Engineer: The target is a DUF3887 domain-containing protein from Acinetobacter guillouiae.

Target sequence: MKRLFLILFAILISNSIFAQSENYKIAMDNFINNYNADQYEKIYDVFSAEMKKTLPLEKTKQFFSGLKSQAGKI

Starting minibinder: DEELIEELIKLLKKLVKIAKENGEKFFGEYSLFSILVRIVEKIKKGKKKVDVKKLLSLFKPVIELIIELFKKSNIDVADVEESFHKVFGVSN

Computed backbone of the complex, before any changes:
Amino acid sequence: MKRLFLILFAILISNSIFAQSENYKIAMDNFINNYNADQYEKIYDVFSAEMKKTLPLEKTKQFFSGLKSQAGKI
Amino acid sequence: DEELIEELIKLLKKLVKIAKENGEKFFGEYSLFSILVRIVEKIKKGKKKVDVKKLLSLFKPVIELIIELFKKSNIDVADVEESFHKVFGVSN
């Protein structure tokens, strides 16, 4: 009885972990594509409202442009 | 200096962890920090001469702003600040 509950609980946790990991992978792939294509506005657009205030669009562009000149595409 | 680049990677990974743990609020920032880790890892693995001083100067003000953002969000940044000081030295 306790063993069945633990197995069901582990299955539920595992499914949630896989779904969250897939969403993060999709978001990361989108960032990579935008970085490689110099679409820094699209990177900025996914920032939180507080992050947009903290790192405004112009500073975001300057940061990624500087980084791209050092590292190239990824 | 390879050691400073490695410490920068560790610092960025701590930012990834914070963003992941606060995923609903910082989901966009998770992708940002994760990409930064990949880019700096590529720089570390690359055999090209990289101006490490210029690279750190680029990251320092941005990471300072991110740390202040996390403080305003009531996130514990003590571990991040310790790593920041290892990479950039004493920051005022």

All structures and binding outcomes here are computed predictions, not measurements.

The first mutant is K42T+L58F. Binder K42 hydrogen-bonds to the backbone of target A71 and K73, while L58 rests against target F63, G66 and L67. What happens?

Analyst: Computed binding goes down. T42 makes no lasting contact, and F58 trades target L67 for Q70. Either loss could be responsible.

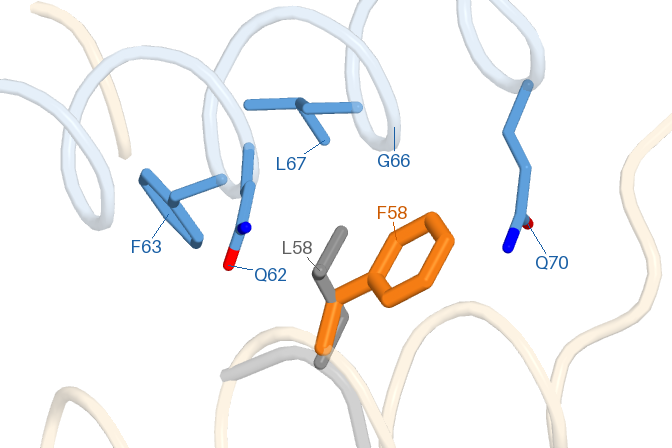
L58F near target F63, G66, L67 and Q70, with the old side chain gray, the new one orange and target residues blue. The close-ups each come from a single predicted structure, whose polar contacts are dashed; some don't hold up in repeat predictions, and the text doesn't count them.

Engineer: What about Y30K+S31W? On the binder's second helix, Y30 lies against target Y24, and S31 against A27.

Analyst: Computed binding holds level, so the baseline stays. K30 keeps target Y24, and W31 reaches Y24, A27 and F31. However, binder F27, L32 and S34 each lose a contact, so the bulky ring may displace as much as it adds.

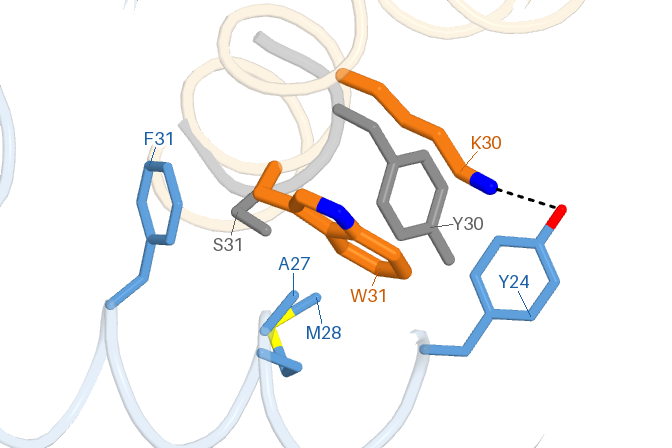
Y30K+S31W with target Y24, A27, M28 and F31.

Engineer: And L55M+L58Y? Binder L55 grazes target L67, and L58 sits on F63, G66 and L67.

Analyst: This is expected to be a weaker binder. M55 still only brushes target L67, and Y58 loses it. An aromatic ring may fit this spot less well than leucine.

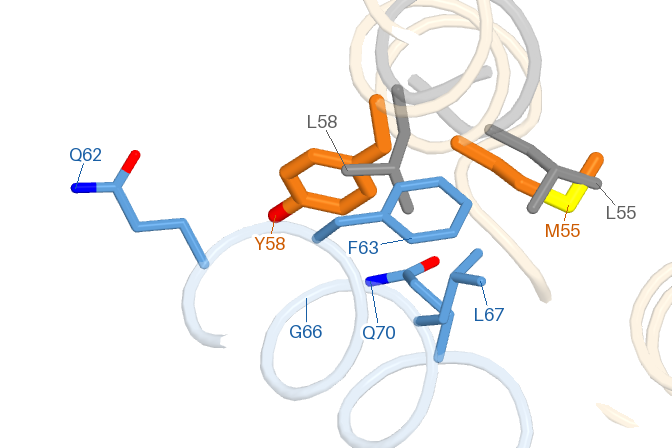
L55M+L58Y with target F63, G66, L67 and Q70.

Engineer: How does D51N+K54R fare? Binder D51, in a loop, and K54, on the third helix, both skim target Q70.

Analyst: Computed binding is essentially unchanged, and neither mutation is kept. R54 settles against target Q70 while N51 stays marginal, apparently too little to matter.

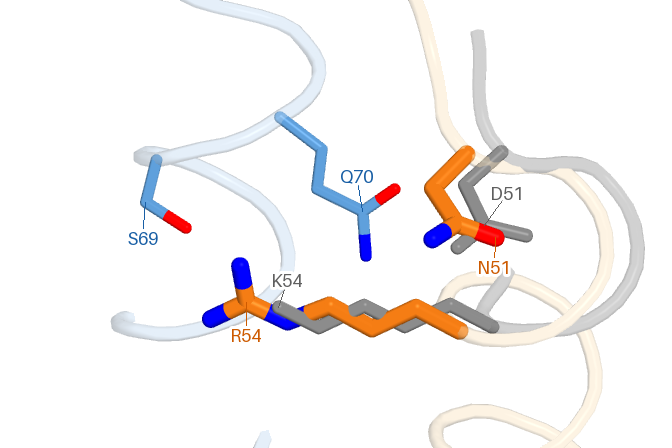
D51N+K54R beside target S69 and Q70.

Engineer: Next is V50A+L58F. Binder loop residue V50 brushes target Q70, and L58 contacts F63, G66 and L67.

Analyst: Down goes computed binding. A50 remains peripheral, while F58 again swaps target L67 for Q70, which makes it the likelier cause.

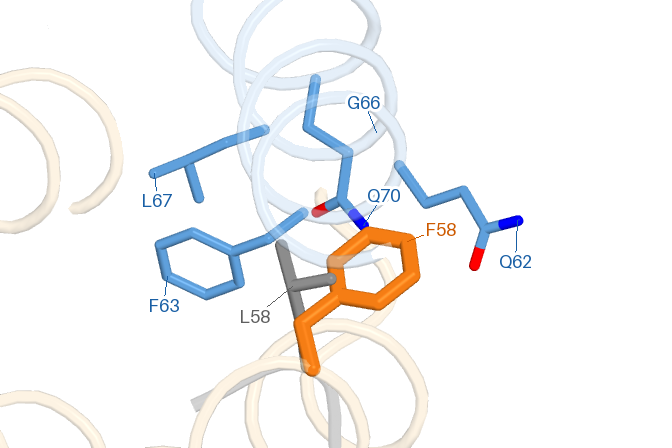
L58F among target F63, G66, L67 and Q70.

Engineer: What of E29Q+L58F? Binder E29 hydrogen-bonds to target S48, including its backbone, and touches M51. L58 has its usual three partners.

Analyst: The mutant is expected to bind more weakly. Q29 has no stable contact, perhaps because a neutral amide accepts hydrogen bonds less well than a carboxylate. F58 also loses target L67, so the blame cannot be divided.

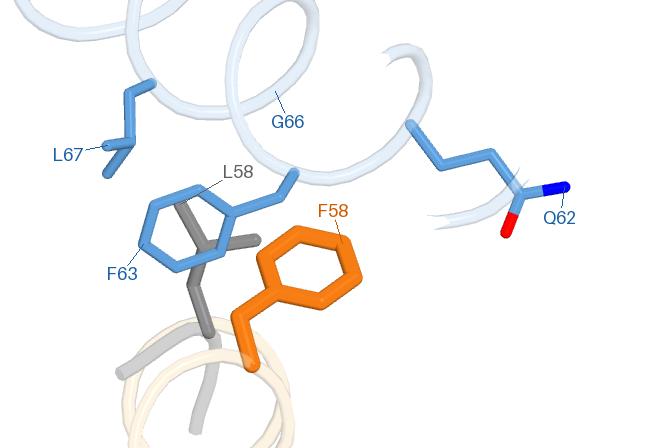
L58F alongside target Q62, F63, G66 and L67.

Engineer: Consider G23I+S34Q. Binder G23 is in slight contact with target Y24, and S34 lies against M28.

Analyst: Computed binding goes up, making this the new baseline. Q34 keeps target M28 and adds a hydrogen bond to Y24. I23 makes no consistent contact here, so glutamine's longer reach is the more plausible explanation, though it isn't isolated.

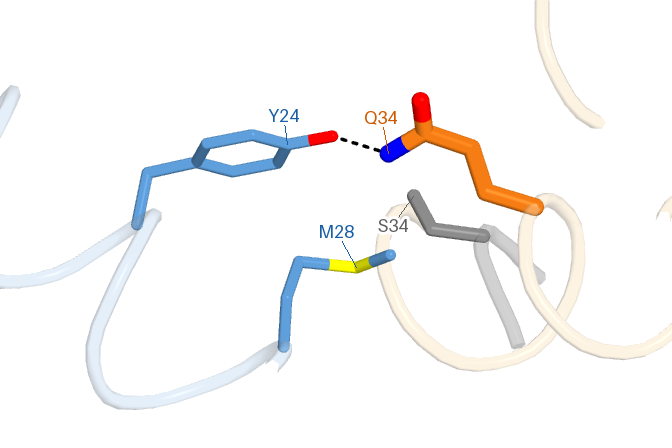
S34Q with target Y24 and M28.

Engineer: On that baseline, what does F26L+K42N do? Binder F26 grazes target S48, and K42 bonds to the backbone of A71 and K73.

Analyst: It leaves computed binding about where it was, and the baseline stands. Neither new residue holds a contact, and binder L55 loses one with target Q70. The lysine's hydrogen bonds seem dispensable, perhaps because water competes for them.

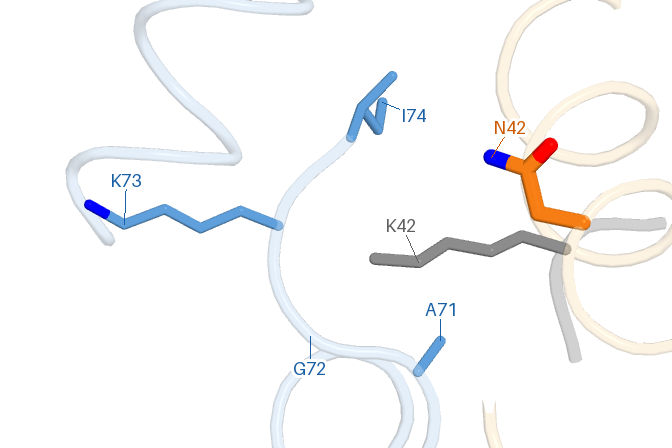
K42N near target A71, G72, K73 and I74.

Engineer: Now L36K+L58E. Both binder leucines touch target F63, and L58 also meets G66 and L67.

Analyst: Computed binding falls sharply, and the complex has no reliable predicted arrangement. New contacts can't be read, but burying charges against a hydrophobic patch is probably costly.

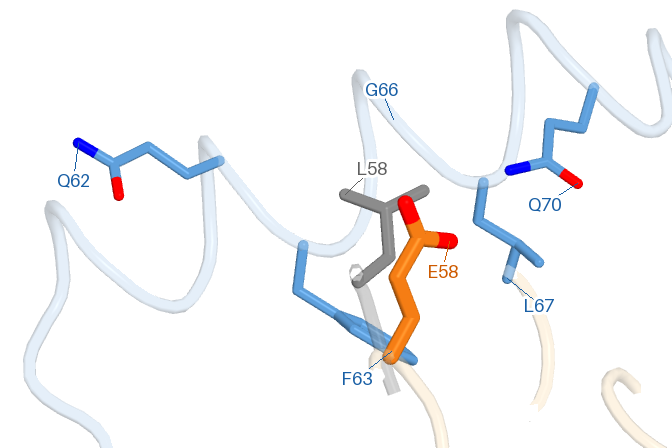
L58E with target F63, G66, L67 and Q70.

Engineer: How about K42Y+L69A? Binder K42 makes those backbone hydrogen bonds, and L69 leans on target E50 and M51.

Analyst: A weaker binder is expected, despite added contacts from binder F26 and E29. Y42 only skims target A71, while A69 touches M51 and T54 but loses E50. Since K42N was tolerated, the smaller side chain at 69 may be the problem, though tyrosine could contribute.

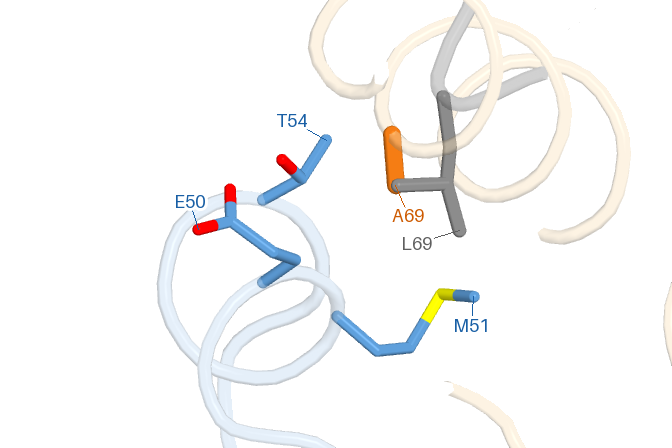
L69A with target E50, M51 and T54.

Engineer: What comes of L32I+F59Y? Binder L32 nestles among target F31, F47 and F64, and F59 meets F63 and L67.

Analyst: Computed binding goes down a long way. I32 loses target F64, while Y59 keeps both partners. Isoleucine's earlier branch may misfit the aromatic pocket, or tyrosine's hydroxyl may be buried, but the contacts alone hardly explain so large a drop.

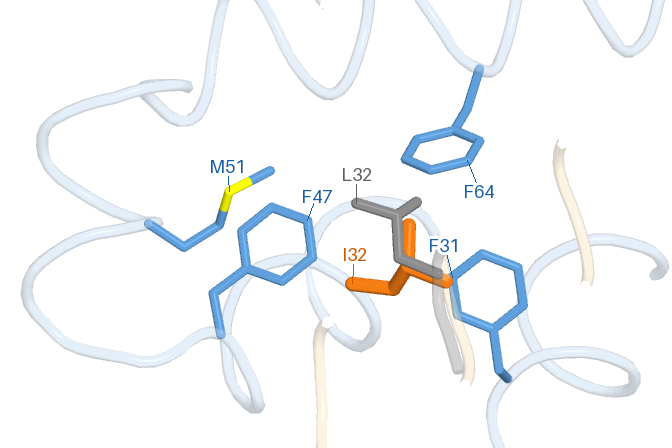
L32I among target F31, F47, M51 and F64.

Engineer: And Q34L+I35Y? Binder Q34 bonds to target Y24 and touches M28. I35 fits against target M28, F31, I32 and I74.

Analyst: This mutant is expected to be weaker. L34 cannot form the hydrogen bond and only brushes target M28. Y35 bonds to the M28 backbone but loses I74, which suggests the new polar contact doesn't repay the losses.

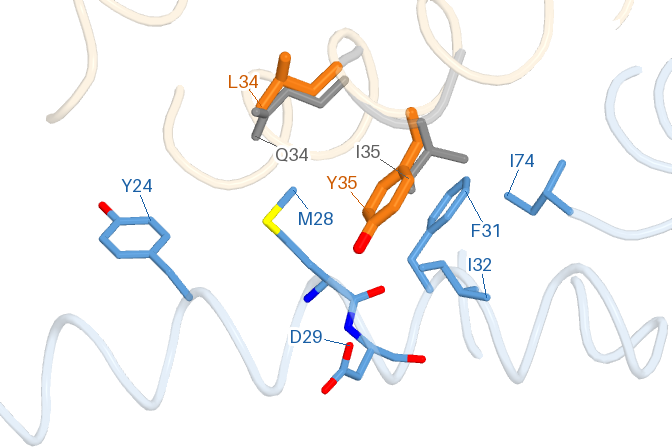
Q34L+I35Y with target Y24, M28, F31, I32 and I74.

Engineer: Take F26Y+L55F. Binder F26 has a glancing contact with target S48, and L55 rests on Q70 in this baseline.

Analyst: It is expected to be a stronger binder and becomes the baseline. Y26 sits against target S48, while F55 covers L67 and Q70 and makes a backbone hydrogen bond to Q70. Binder K25 also gains a salt bridge with target E50. Both rings plausibly fill out the interface's edges, though neither is tested alone.

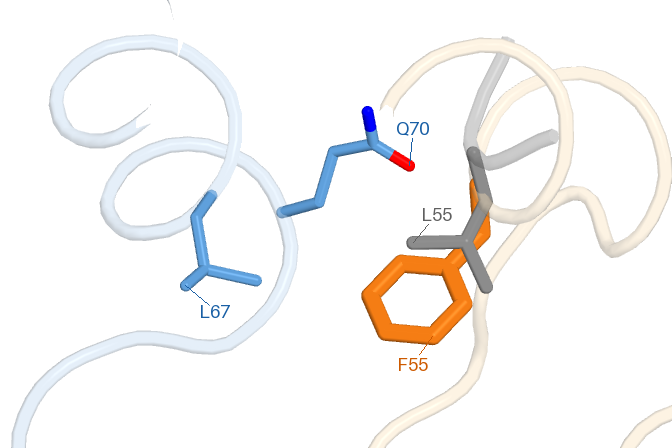
L55F beside target L67 and Q70.

Engineer: What about L32K+I43L? Binder L32 occupies the pocket of target F31, F47 and F64, and binder I43 touches target A71.

Analyst: There is a steep drop in computed binding. L43 keeps target A71, but K32 loses F64 and lies against target F31, I43 and F47. A charge in such nonpolar surroundings is the likely cause.

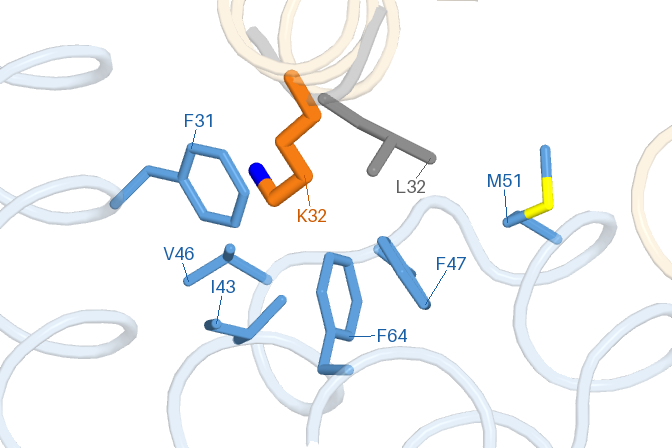
L32K among target F31, I43, F47 and F64.

Engineer: How does K48L+L58M do? Binder K48, in the loop, touches target A71, and L58 lies on F63, G66 and L67.

Analyst: Computed binding declines. Both new residues keep those partners, but binder I43 loses target A71, and F55 no longer nestles against Q70. A subtle shift in fit is possible, though the cause is unclear.

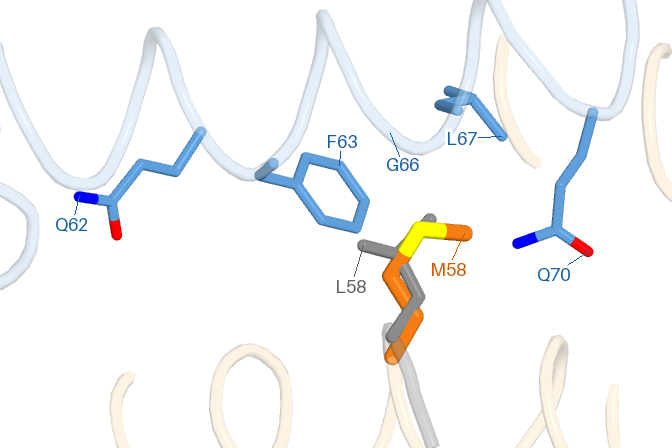
L58M with target F63, G66, L67 and Q70.

Engineer: And S31L+K42R? Binder S31 now only skims target A27, M28 and F31, and K42 bonds to the K73 backbone.

Analyst: Computed binding rises, and both mutations join the baseline. L31 fits against target Y24, A27, M28 and F31, and binder Q34 regains its hydrogen bond to Y24. R42 merely grazes target K73, so the gain probably comes from leucine filling a hydrophobic space with less disturbance than tryptophan.

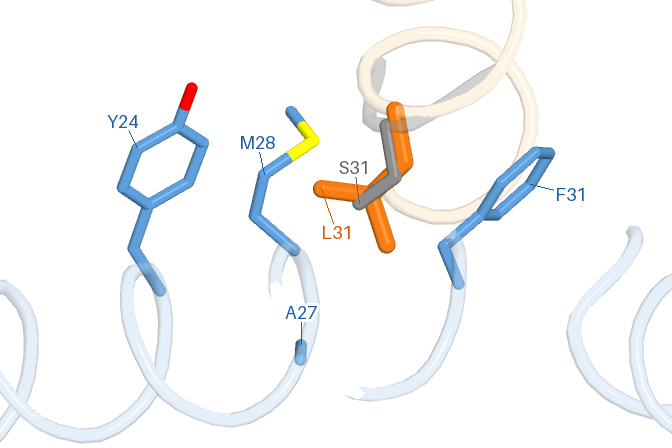
S31L with target Y24, A27, M28 and F31.

Engineer: Which design is best overall?

Analyst: That last mutant, carrying G23I+F26Y+S31L+S34Q+K42R+L55F. It is expected to be a far stronger binder than the start, and its interface is confidently predicted.

Final sequence: DEELIEELIKLLKKLVKIAKENIEKYFGEYLLFQILVRIVERIKKGKKKVDVKKFLSLFKPVIELIIELFKKSNIDVADVEESFHKVFGVSN

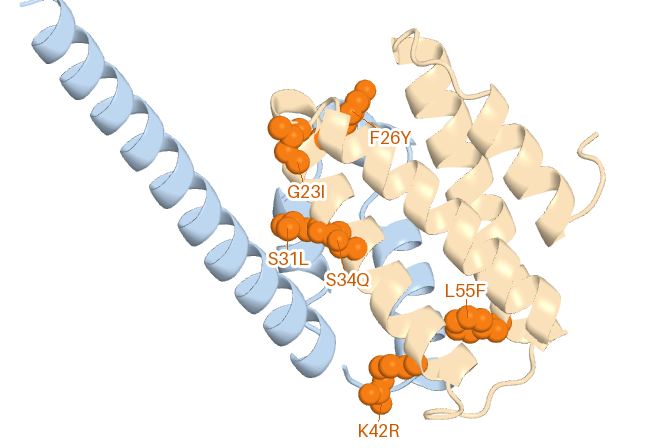
The final complex, with the target pale blue, the binder pale orange and side chains that differ from the start as orange spheres.

Engineer: So what does this target want from a binder?

Analyst: The predictions favor a closely fitted hydrophobic core, although paired mutations make each preference an inference. On the binder's second helix, that means leucine at 31, 32 and 36 and isoleucine at 35 and 39, facing target M28, F31, F47, F63, F64 and I74. On the third, it means phenylalanine at 55 and 59 and leucine at 58, covering target F63, L67 and Q70, plus leucine at 69 against M51.

Around the rim, they favor polar groups with partners: binder E29 for target S48, Q34 for Y24, and K25 and Y26 for E50. Binder 42 seems more forgiving. They disfavor charges at binder 32, 36 and 58, and even modest changes in core shape: every mutant that replaces L32 or L58 is expected to bind more weakly.